# Editing a nanobody against a fungal MAPEG protein

The target is a MAPEG family protein from Xylariales, possibly one domain of it. All structures and binding outcomes here are computational predictions, and none comes from an assay.

Target sequence: MSGFIDLSQNYSFYAAPLAWFLAFVPGIYSKSLGGKNYDIANPRQYTENVQKDQKLDKATKSRILRCEAAASNGQETLGLFIASIIAANYAGVPVETINKLAGVYLGTRVLYNITYIFLQENTSFAPLRSLVWNVGLVSWITLFIKAGNRL

Starting nanobody: QVQLQESGGGLVQAGGSLRLSCAASGGFFSFYAIAWFRQAPGKAREFAAGINSFGTITDYEDSVKGRFTISRDNAKNTMYLQMNSLKPEDTAVYYCAALVDLLGFEVPRSDDYEYWGKGTQVTVSS

Folding the sequences together gives this model.
């Protein structure tokens, strides 16, 4: 194993804010592309404003919408991931195992964002995005099952 | 809950062969990585061989490489350890162990497995 990361140390609770950050970043990028369409007084209208914008080209509108979808997807799974970390730590799942599975989840969130935002202009990348999402799903499900097996 | 039952142990002359079996019940065998650990008299229990849930990754302790072969038959819920060219140093209680491995990536050498069998004695006479 790498001599720069000691997997015997428990990094898993730091994975929670990092997972949140990975769900947050696509929204920031989206707003940097959408300009004045983001109205701080009416933030929930952003995607509708983008779709109605006559000055934005079709490719930029599509990228904005994919960024917003990626952010929403990350937020939807965040609570389940965090709960799996807590459950695994409570149940005494070995620290190295928790670190590895949390790392798998984080890695899949990075890949999901890249695939959806930058690669899925070509829709033939949609199966790759789905595969990456499922690997992340299975990683936190595994943490719950390991916790249950130990209790 | 997974229950594991070892069989196939016994007494064998040095240079001989044995095949150990680990039968699983009470769970989904195909979701689990399975490993053999062994504990010689007066020694700590040590990893001997393991196989991931998909059967695509195997790992062996250095002293048994080339002599032991691990395999699994998910249709029969059974894992096998073929032990050839046995040495007196292989004398130990052999334990079957399981841990959930839905991603198919892991065969850990640590003894942090979730389920354990009761063990089967292997004795190799000189």
């Amino acid at each position: 194993m790498s001599g720069f990361i000691d997997l015997s140390q428990n990094y898993s609770f730091y994975a929670a804010p990092l997972a949140w950050f990975l769900a947050f970043v696509p929204g920031i990028y989206s707003k940097s592309l959408g300009g004045k369409n983001y109205d701080i007084a009416n933030p929930r209208q952003y995607t509708e404003n983008v779709q109605k914008d006559q000055k934005l080209d079709k490719a930029t509108k599509s990228r904005i919408l994919r960024c917003e979808a990626a952010a929403s997807n990350g937020q939807e799974t965040l609570g389940l991931f965090i709960a799996s970390i807590i459950a695994a730590n409570y149940a005494g799942v070995p620290v190295e195992t928790i670190n590895k599975l949390a790392g798998v989840y984080l890695g899949t969130r990075v890949l999901y964002n890249i695939t959806y935002i930058f690669l899925q202009e070509n829709t033939s990348f949609a199966p790759l995005r789905s595969l990456v999402w499922n690997v992340g799903l299975v990683s936190w499900i595994t943490l719950f099952i390991k916790a249950g097996n130990r209790l | 809950q997974v229950q594991l039952q070892e069989s196939g142990g016994g007494l064998v002359q040095a240079g001989g062969s044995l095949r150990l079996s680990c039968a699983a019940s009470g769970g989904f065998f195909s979701f689990y990585a399975i490993a053999w650990f062994r504990q010689a008299p007066g020694k700590a229990r040590e990893f001997a061989a393991g196989i991931n849930s998909f059967g695509t990754i195997t790992d062996y302790e250095d002293s048994v490489k080339g002599r032991f072969t691990i395999s699994r038959d998910n249709a029969k819920n059974t894992m096998y350890l073929q032990m050839n060219s046995l040495k007196p140093e292989d004398t130990a209680v052999y334990y079957c162990a399981a841990l959930v491995d839905l991603l198919g990536f892991e065969v850990p050498r640590s003894d942090d497995y979730e389920y354990w069998g009761k063990g089967t004695q292997v004795t190799v006479s000189s």

Numbering runs sequentially along each chain, without an antibody scheme.

The nanobody sits against a largely helical site, mostly through its CDR3 loop. Its Val100, Leu102 and Leu103 cover a hydrophobic stretch that includes target Val135, Val138 and Ile145. Binder Glu114 forms a salt bridge with target Lys146, while binder Tyr32 (in CDR1), Glu114 and Tyr115 hydrogen-bond to target Asn149.

Each mutant is built on and compared with the reference, the best design so far. Edits are in CDR3 unless noted.

## L102H and Y115D

Binder Leu102 rests on target Val138, and Tyr115 lies against target Asn149. Can more polar residues take their places?

Result: The edits are strongly disfavored by the calculation, and no reliable pose emerges. Histidine may suit the greasy valine poorly, and aspartate lacks tyrosine's broad ring.

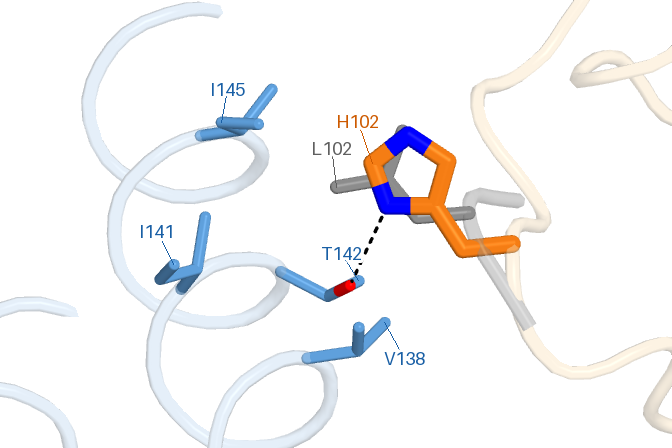
L102H near target Val138, Ile141, Thr142 and Ile145, with the old side chain gray, the new one orange and target residues blue. These views use one predicted model apiece and draw its polar contacts as dashes; the description keeps to bonds found in a majority of the models.

## D112L and Y115E

Binder Asp112 touches target Pro94 and makes a backbone hydrogen bond with Arg150. What happens when it becomes leucine and Tyr115, beside target Asn149, becomes glutamate?

Result: Predicted binding is much weaker, and the placement is uncertain. Losing the ring at 115 again is one possible cause, and removing an acid near target Arg150 is another.

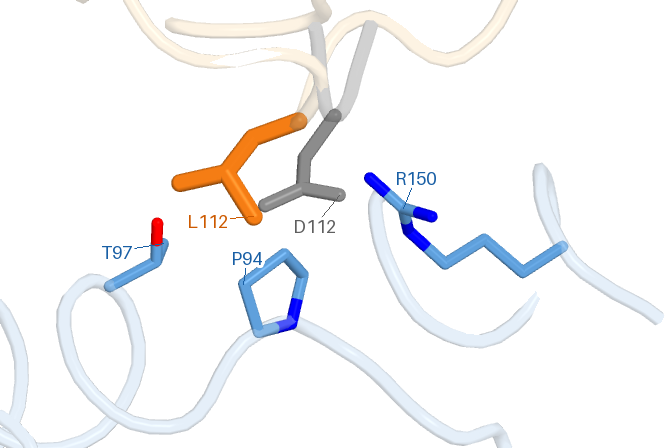
D112L laid onto the earlier design's pose, with target Pro94, Thr97 and Arg150.

## Y113M and E114Y

Binder Tyr113 has no steady target contact, whereas Glu114 engages target Lys146 and Asn149. How do methionine and tyrosine fare here?

Result: The mutant scores far below the reference and has no dependable pose. Tyrosine cannot form the salt bridge, a likely cost, though Y113M could also disturb the loop.

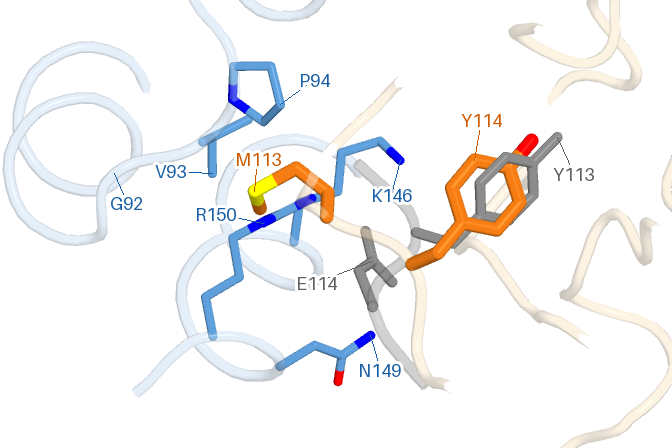
E114Y and Y113M laid onto the earlier design's pose, near target Pro94, Lys146, Asn149 and Arg150.

## V100F and L102P

Binder Val100 contacts target Ile145 and Lys146, and Leu102 contacts Val138. What do an aromatic ring and a proline do?

Result: The pair is predicted to be beneficial and joins the reference. Both new residues keep the old contacts and reach target Thr142. Binder Phe105 also settles on target Val104, although Glu114 stops packing against Lys146. The ring probably covers more of the helix, while proline may stiffen the loop.

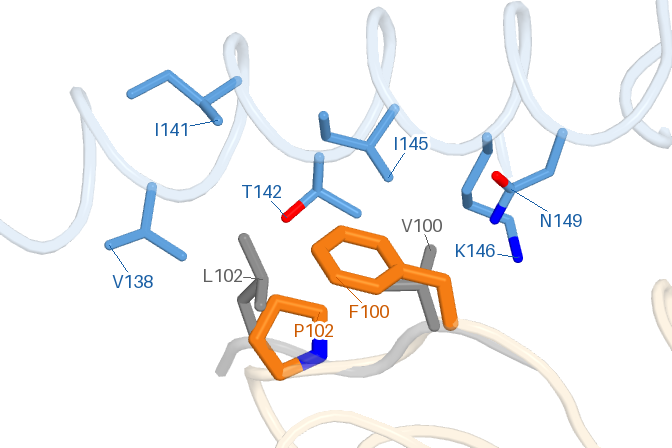
V100F and L102P with target Val138, Thr142, Ile145 and Lys146.

## L99E and E106D

Binder Leu99 only grazes target Lys146, and Glu106 hydrogen-bonds to target Thr97. What follows from adding one acid and shortening another?

Result: The predicted effect is positive, and both edits are carried forward. Glu99 forms salt bridges with target Lys146 and Arg150, and Asp106 trades Thr97 for a bridge to target Lys100. Binder Asp112 leaves Pro94, but better charge pairing probably outweighs that.

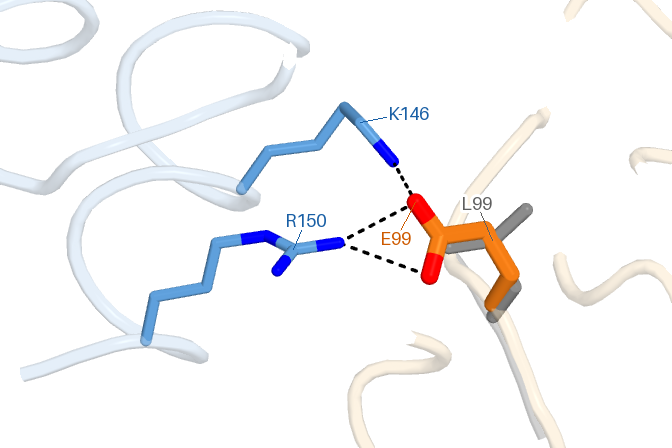
L99E with target Lys146 and Arg150.

## F100E and Y115F

Binder Phe100 covers target Thr142, Ile145 and Lys146, while Tyr115 hydrogen-bonds to Asn149. How does the site take another acid and the removal of a hydroxyl?

Result: This mutant is predicted to be strongly deleterious. Glu100 bonds to target Lys146 and Asn149 but loses Thr142, and Phe115 has no steady contact. Binder Glu114 loses its salt bridge and Tyr32 its hydrogen bond, suggesting that the new acid competes for their partners.

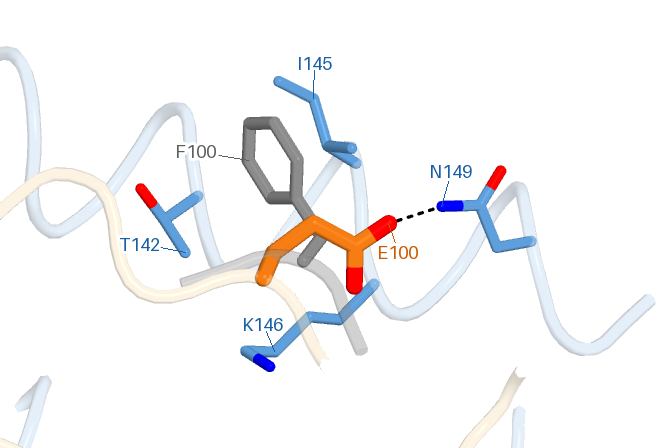
F100E with target Thr142, Ile145, Lys146 and Asn149.

## L103R and E114T

Binder Leu103 lies on target Val138 and Ser139, and Glu114 bridges to Lys146. Can arginine and threonine serve instead?

Result: Predicted binding is far weaker, with no trustworthy pose. A charge on the hydrophobic patch and the loss of an acid beside Lys146 could each be responsible.

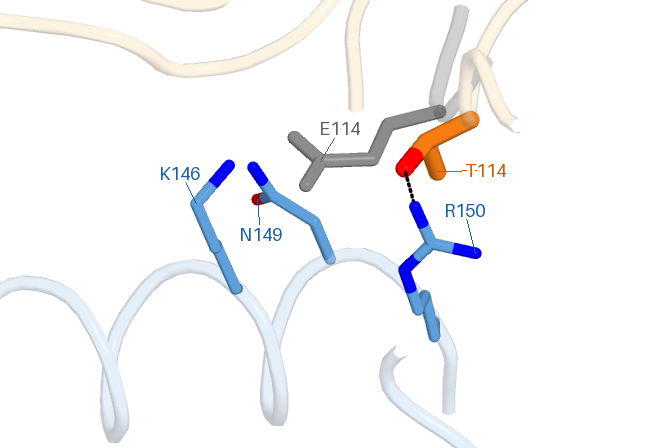
E114T with target Lys146, Asn149 and Arg150.

## F100T, L103M and D112W

Binder Phe100 and Leu103 line the target helix from Val138 to Lys146, and Asp112 has a backbone bond with Arg150. What if all three change size?

Result: The calculation strongly disfavors the combination and settles on no clear pose. Threonine offers less packing surface and tryptophan may crowd the loop, but the effects cannot be separated.

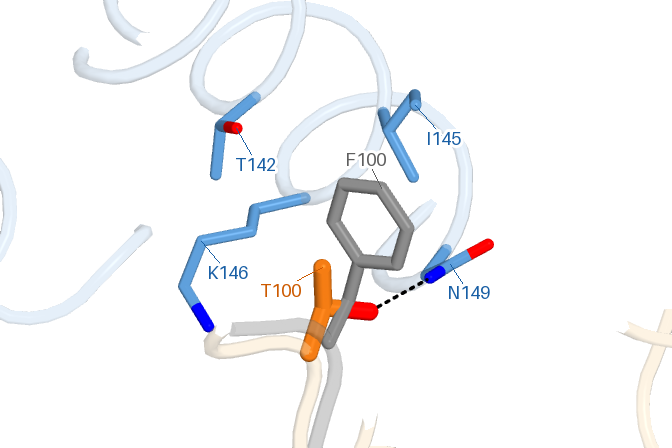
F100T with target Thr142, Ile145, Lys146 and Asn149.

## E99D and F100V

Binder Glu99 pairs with target Lys146 and Arg150, and Phe100 reaches Thr142. Does a smaller side chain at each position matter?

Result: The mutant scores below the reference. Asp99 retains both salt bridges, while Val100 loses Thr142, so reduced packing is the likelier explanation.

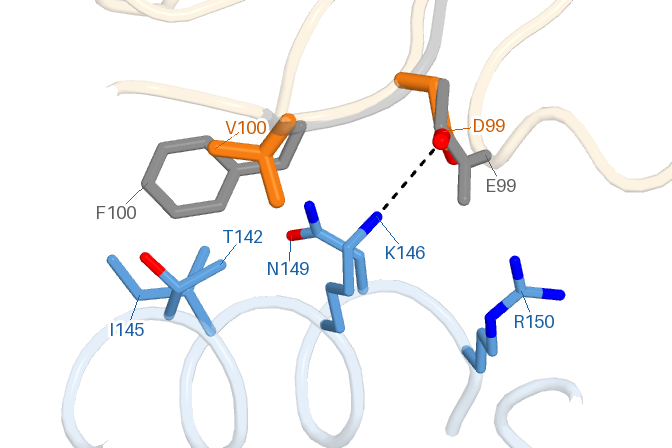
F100V and E99D with target Thr142, Ile145, Lys146 and Arg150.

## F100Y, D106E and D112F

Binder Phe100 sits on target Thr142, Ile145 and Lys146, Asp106 pairs with target Lys100, and Asp112 bonds with Arg150 through backbone. How do larger residues compare?

Result: The predicted effect is negative. All three positions keep their contacts, which therefore leave the drop unexplained.

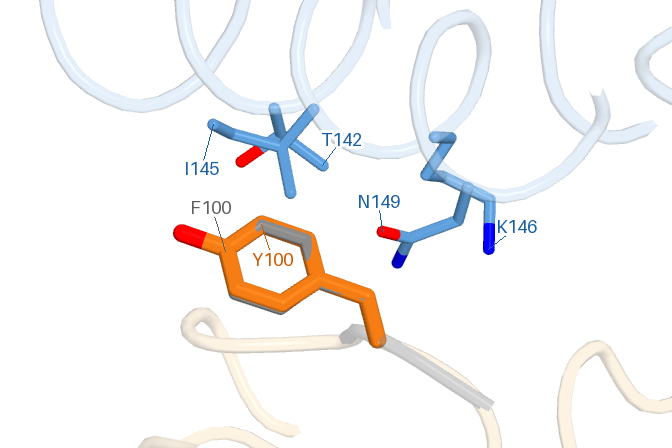
F100Y with target Thr142, Ile145, Lys146 and Asn149.

## F31Y and E114D

Binder Phe31, in CDR1, has no steady target contact, while Glu114 touches target Lys146, Asn149 and Arg150. What do an added hydroxyl and a shorter acid change?

Result: The mutant scores far below the reference, and its pose is unresolved. Aspartate keeps the charge but may lack the reach, though F31Y could contribute.

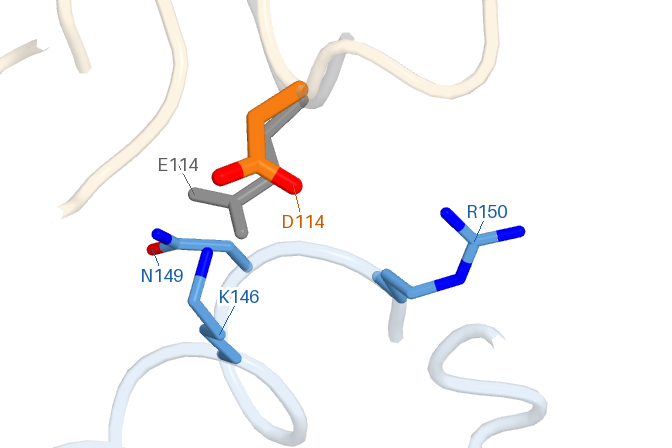
E114D with target Lys146, Asn149 and Arg150.

## S30D, P108D and Y115F

Binder Ser30 (CDR1) and Pro108 make no lasting target contact, and Tyr115 hydrogen-bonds to target Asn149. What comes of two aspartates and a phenylalanine?

Result: The calculation favors this mutant, which becomes the reference. Phe115 still lies against Asn149, so the hydroxyl appears dispensable, and its removal is unlikely to explain the F100E mutant's drop alone.

Neither aspartate contacts the target steadily. However, binder Arg109 gains a salt bridge with target Glu96 and Phe105 reaches target Lys100, while Glu99 loses Arg150. Replacing the proline may let the loop resettle, but no edit is isolated.

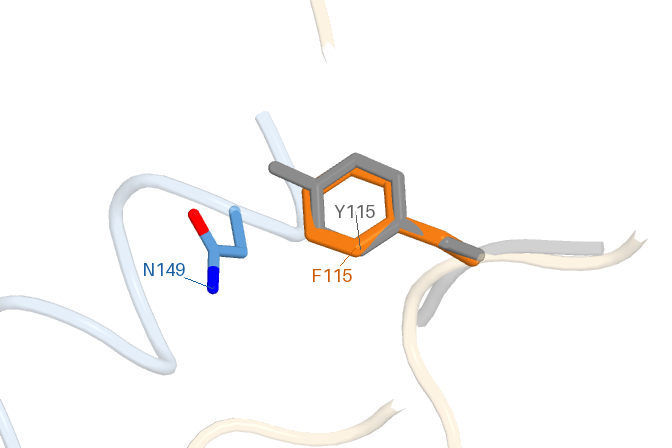
Y115F with target Asn149.

## E99D, F100V and E114D

Binder Glu99 and Glu114 both bridge to target Lys146, and Phe100 packs alongside. What happens when all three shrink?

Result: The predicted effect is strongly negative. Asp99 holds its bridge, but Val100 loses Thr142, and Asp114 switches to Arg150 and gives up its Asn149 hydrogen bond, as does binder Tyr32. The drop exceeds that of E99D and F100V on the earlier reference, suggesting that length matters at 114.

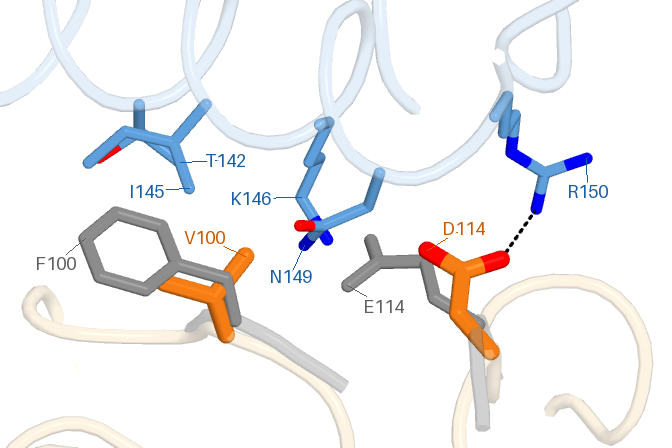
F100V and E114D with target Thr142, Ile145, Lys146, Asn149 and Arg150.

## F105E and E114S

Binder Phe105 covers target Lys100, Leu101 and Val104, and Glu114 engages Lys146, Asn149 and Arg150. Can glutamate and serine stand in?

Result: Predicted binding is much weaker. Glu105 merely brushes Leu101, and Ser114 hardly reaches Asn149 or Arg150. Binder Glu99 regains Arg150, but this apparently cannot offset losing both a hydrophobic patch and the salt bridge from 114.

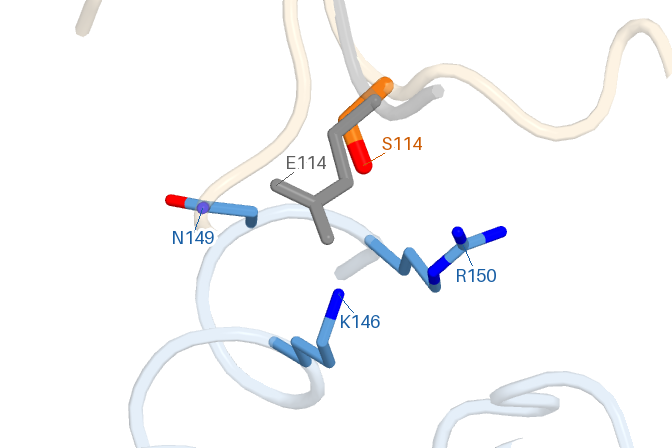
E114S with target Lys146, Asn149 and Arg150.

## F100S, L103F and D112W

Binder Phe100 and Leu103 pack along the target helix, and Asp112 now hydrogen-bonds to target Thr97, with backbone bonds to Lys146 and Arg150. What if the bulk moves from 100 to 103 and 112?

Result: The edits are predicted to be strongly deleterious, and no convincing pose appears. Serine probably leaves the helix uncovered, while the new rings may not fit.

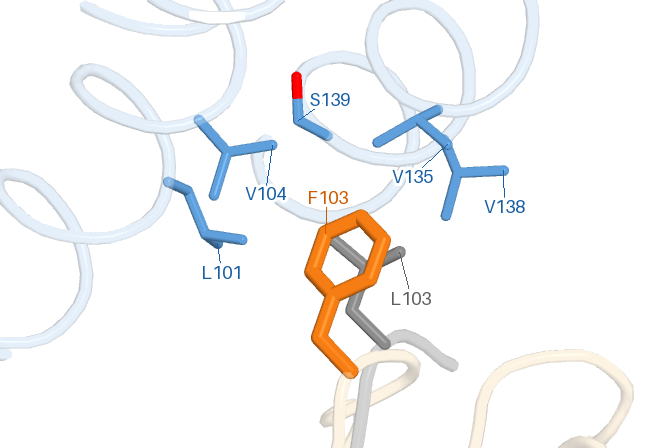
L103F with target Leu101, Val104, Val135, Val138 and Ser139.

## F100T and E114Y

Binder Phe100 and Glu114 both contact target Lys146, with Phe100 also covering Thr142 and Ile145. How does it go with the ring at 114 and threonine at 100?

Result: The mutant scores far below the reference. Thr100 loses Thr142 and Ile145, and Tyr114 hydrogen-bonds to the backbone of Asn149 but forms no salt bridge. Binder Tyr32 and Arg109 lose their partners too, suggesting a wider loosening.

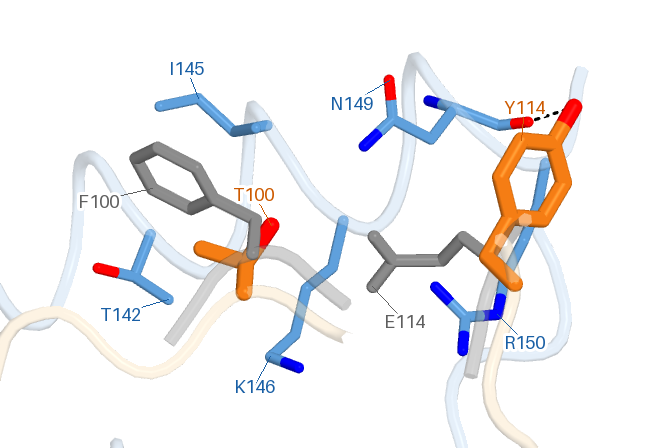
F100T and E114Y with target Thr142, Ile145, Lys146, Asn149 and Arg150.

## The final design

The best design carries S30D, L99E, V100F, L102P, E106D, P108D and Y115F. It scores far above the start, and its interface is predicted with confidence.

Final nanobody: QVQLQESGGGLVQAGGSLRLSCAASGGFFDFYAIAWFRQAPGKAREFAAGINSFGTITDYEDSVKGRFTISRDNAKNTMYLQMNSLKPEDTAVYYCAAEFDPLGFDVDRSDDYEFWGKGTQVTVSS

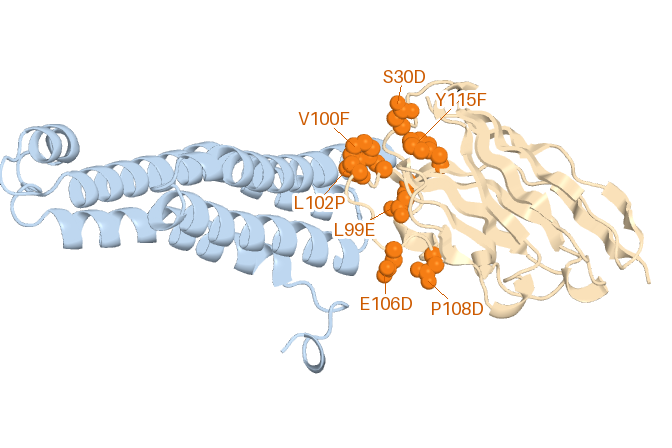
The final complex, target pale blue and binder pale orange, with side chains that differ from the start as orange spheres.

## What this target wants

The predictions favor hydrophobic cover on the target's helices: binder Phe100 over Thr142, Ile145 and Lys146, Pro102 and Leu103 around Val138, and Phe105 on Leu101 and Val104.

Around that core they favor matched charges. Binder Glu99 and Glu114 pair with target Lys146, Asp106 with target Lys100, and Arg109 with target Glu96. Binder Asp112 hydrogen-bonds to target Thr97, while Tyr32 and a ring at 115 meet target Asn149.

Because edits always came in groups, individual preferences are inferred. The predictions argue against small or charged residues at binder position 100, charges at 103 or 105, bulky replacements for Asp112, and acids at 115. Every mutant that replaces Glu114, even with aspartate, has much weaker predicted binding.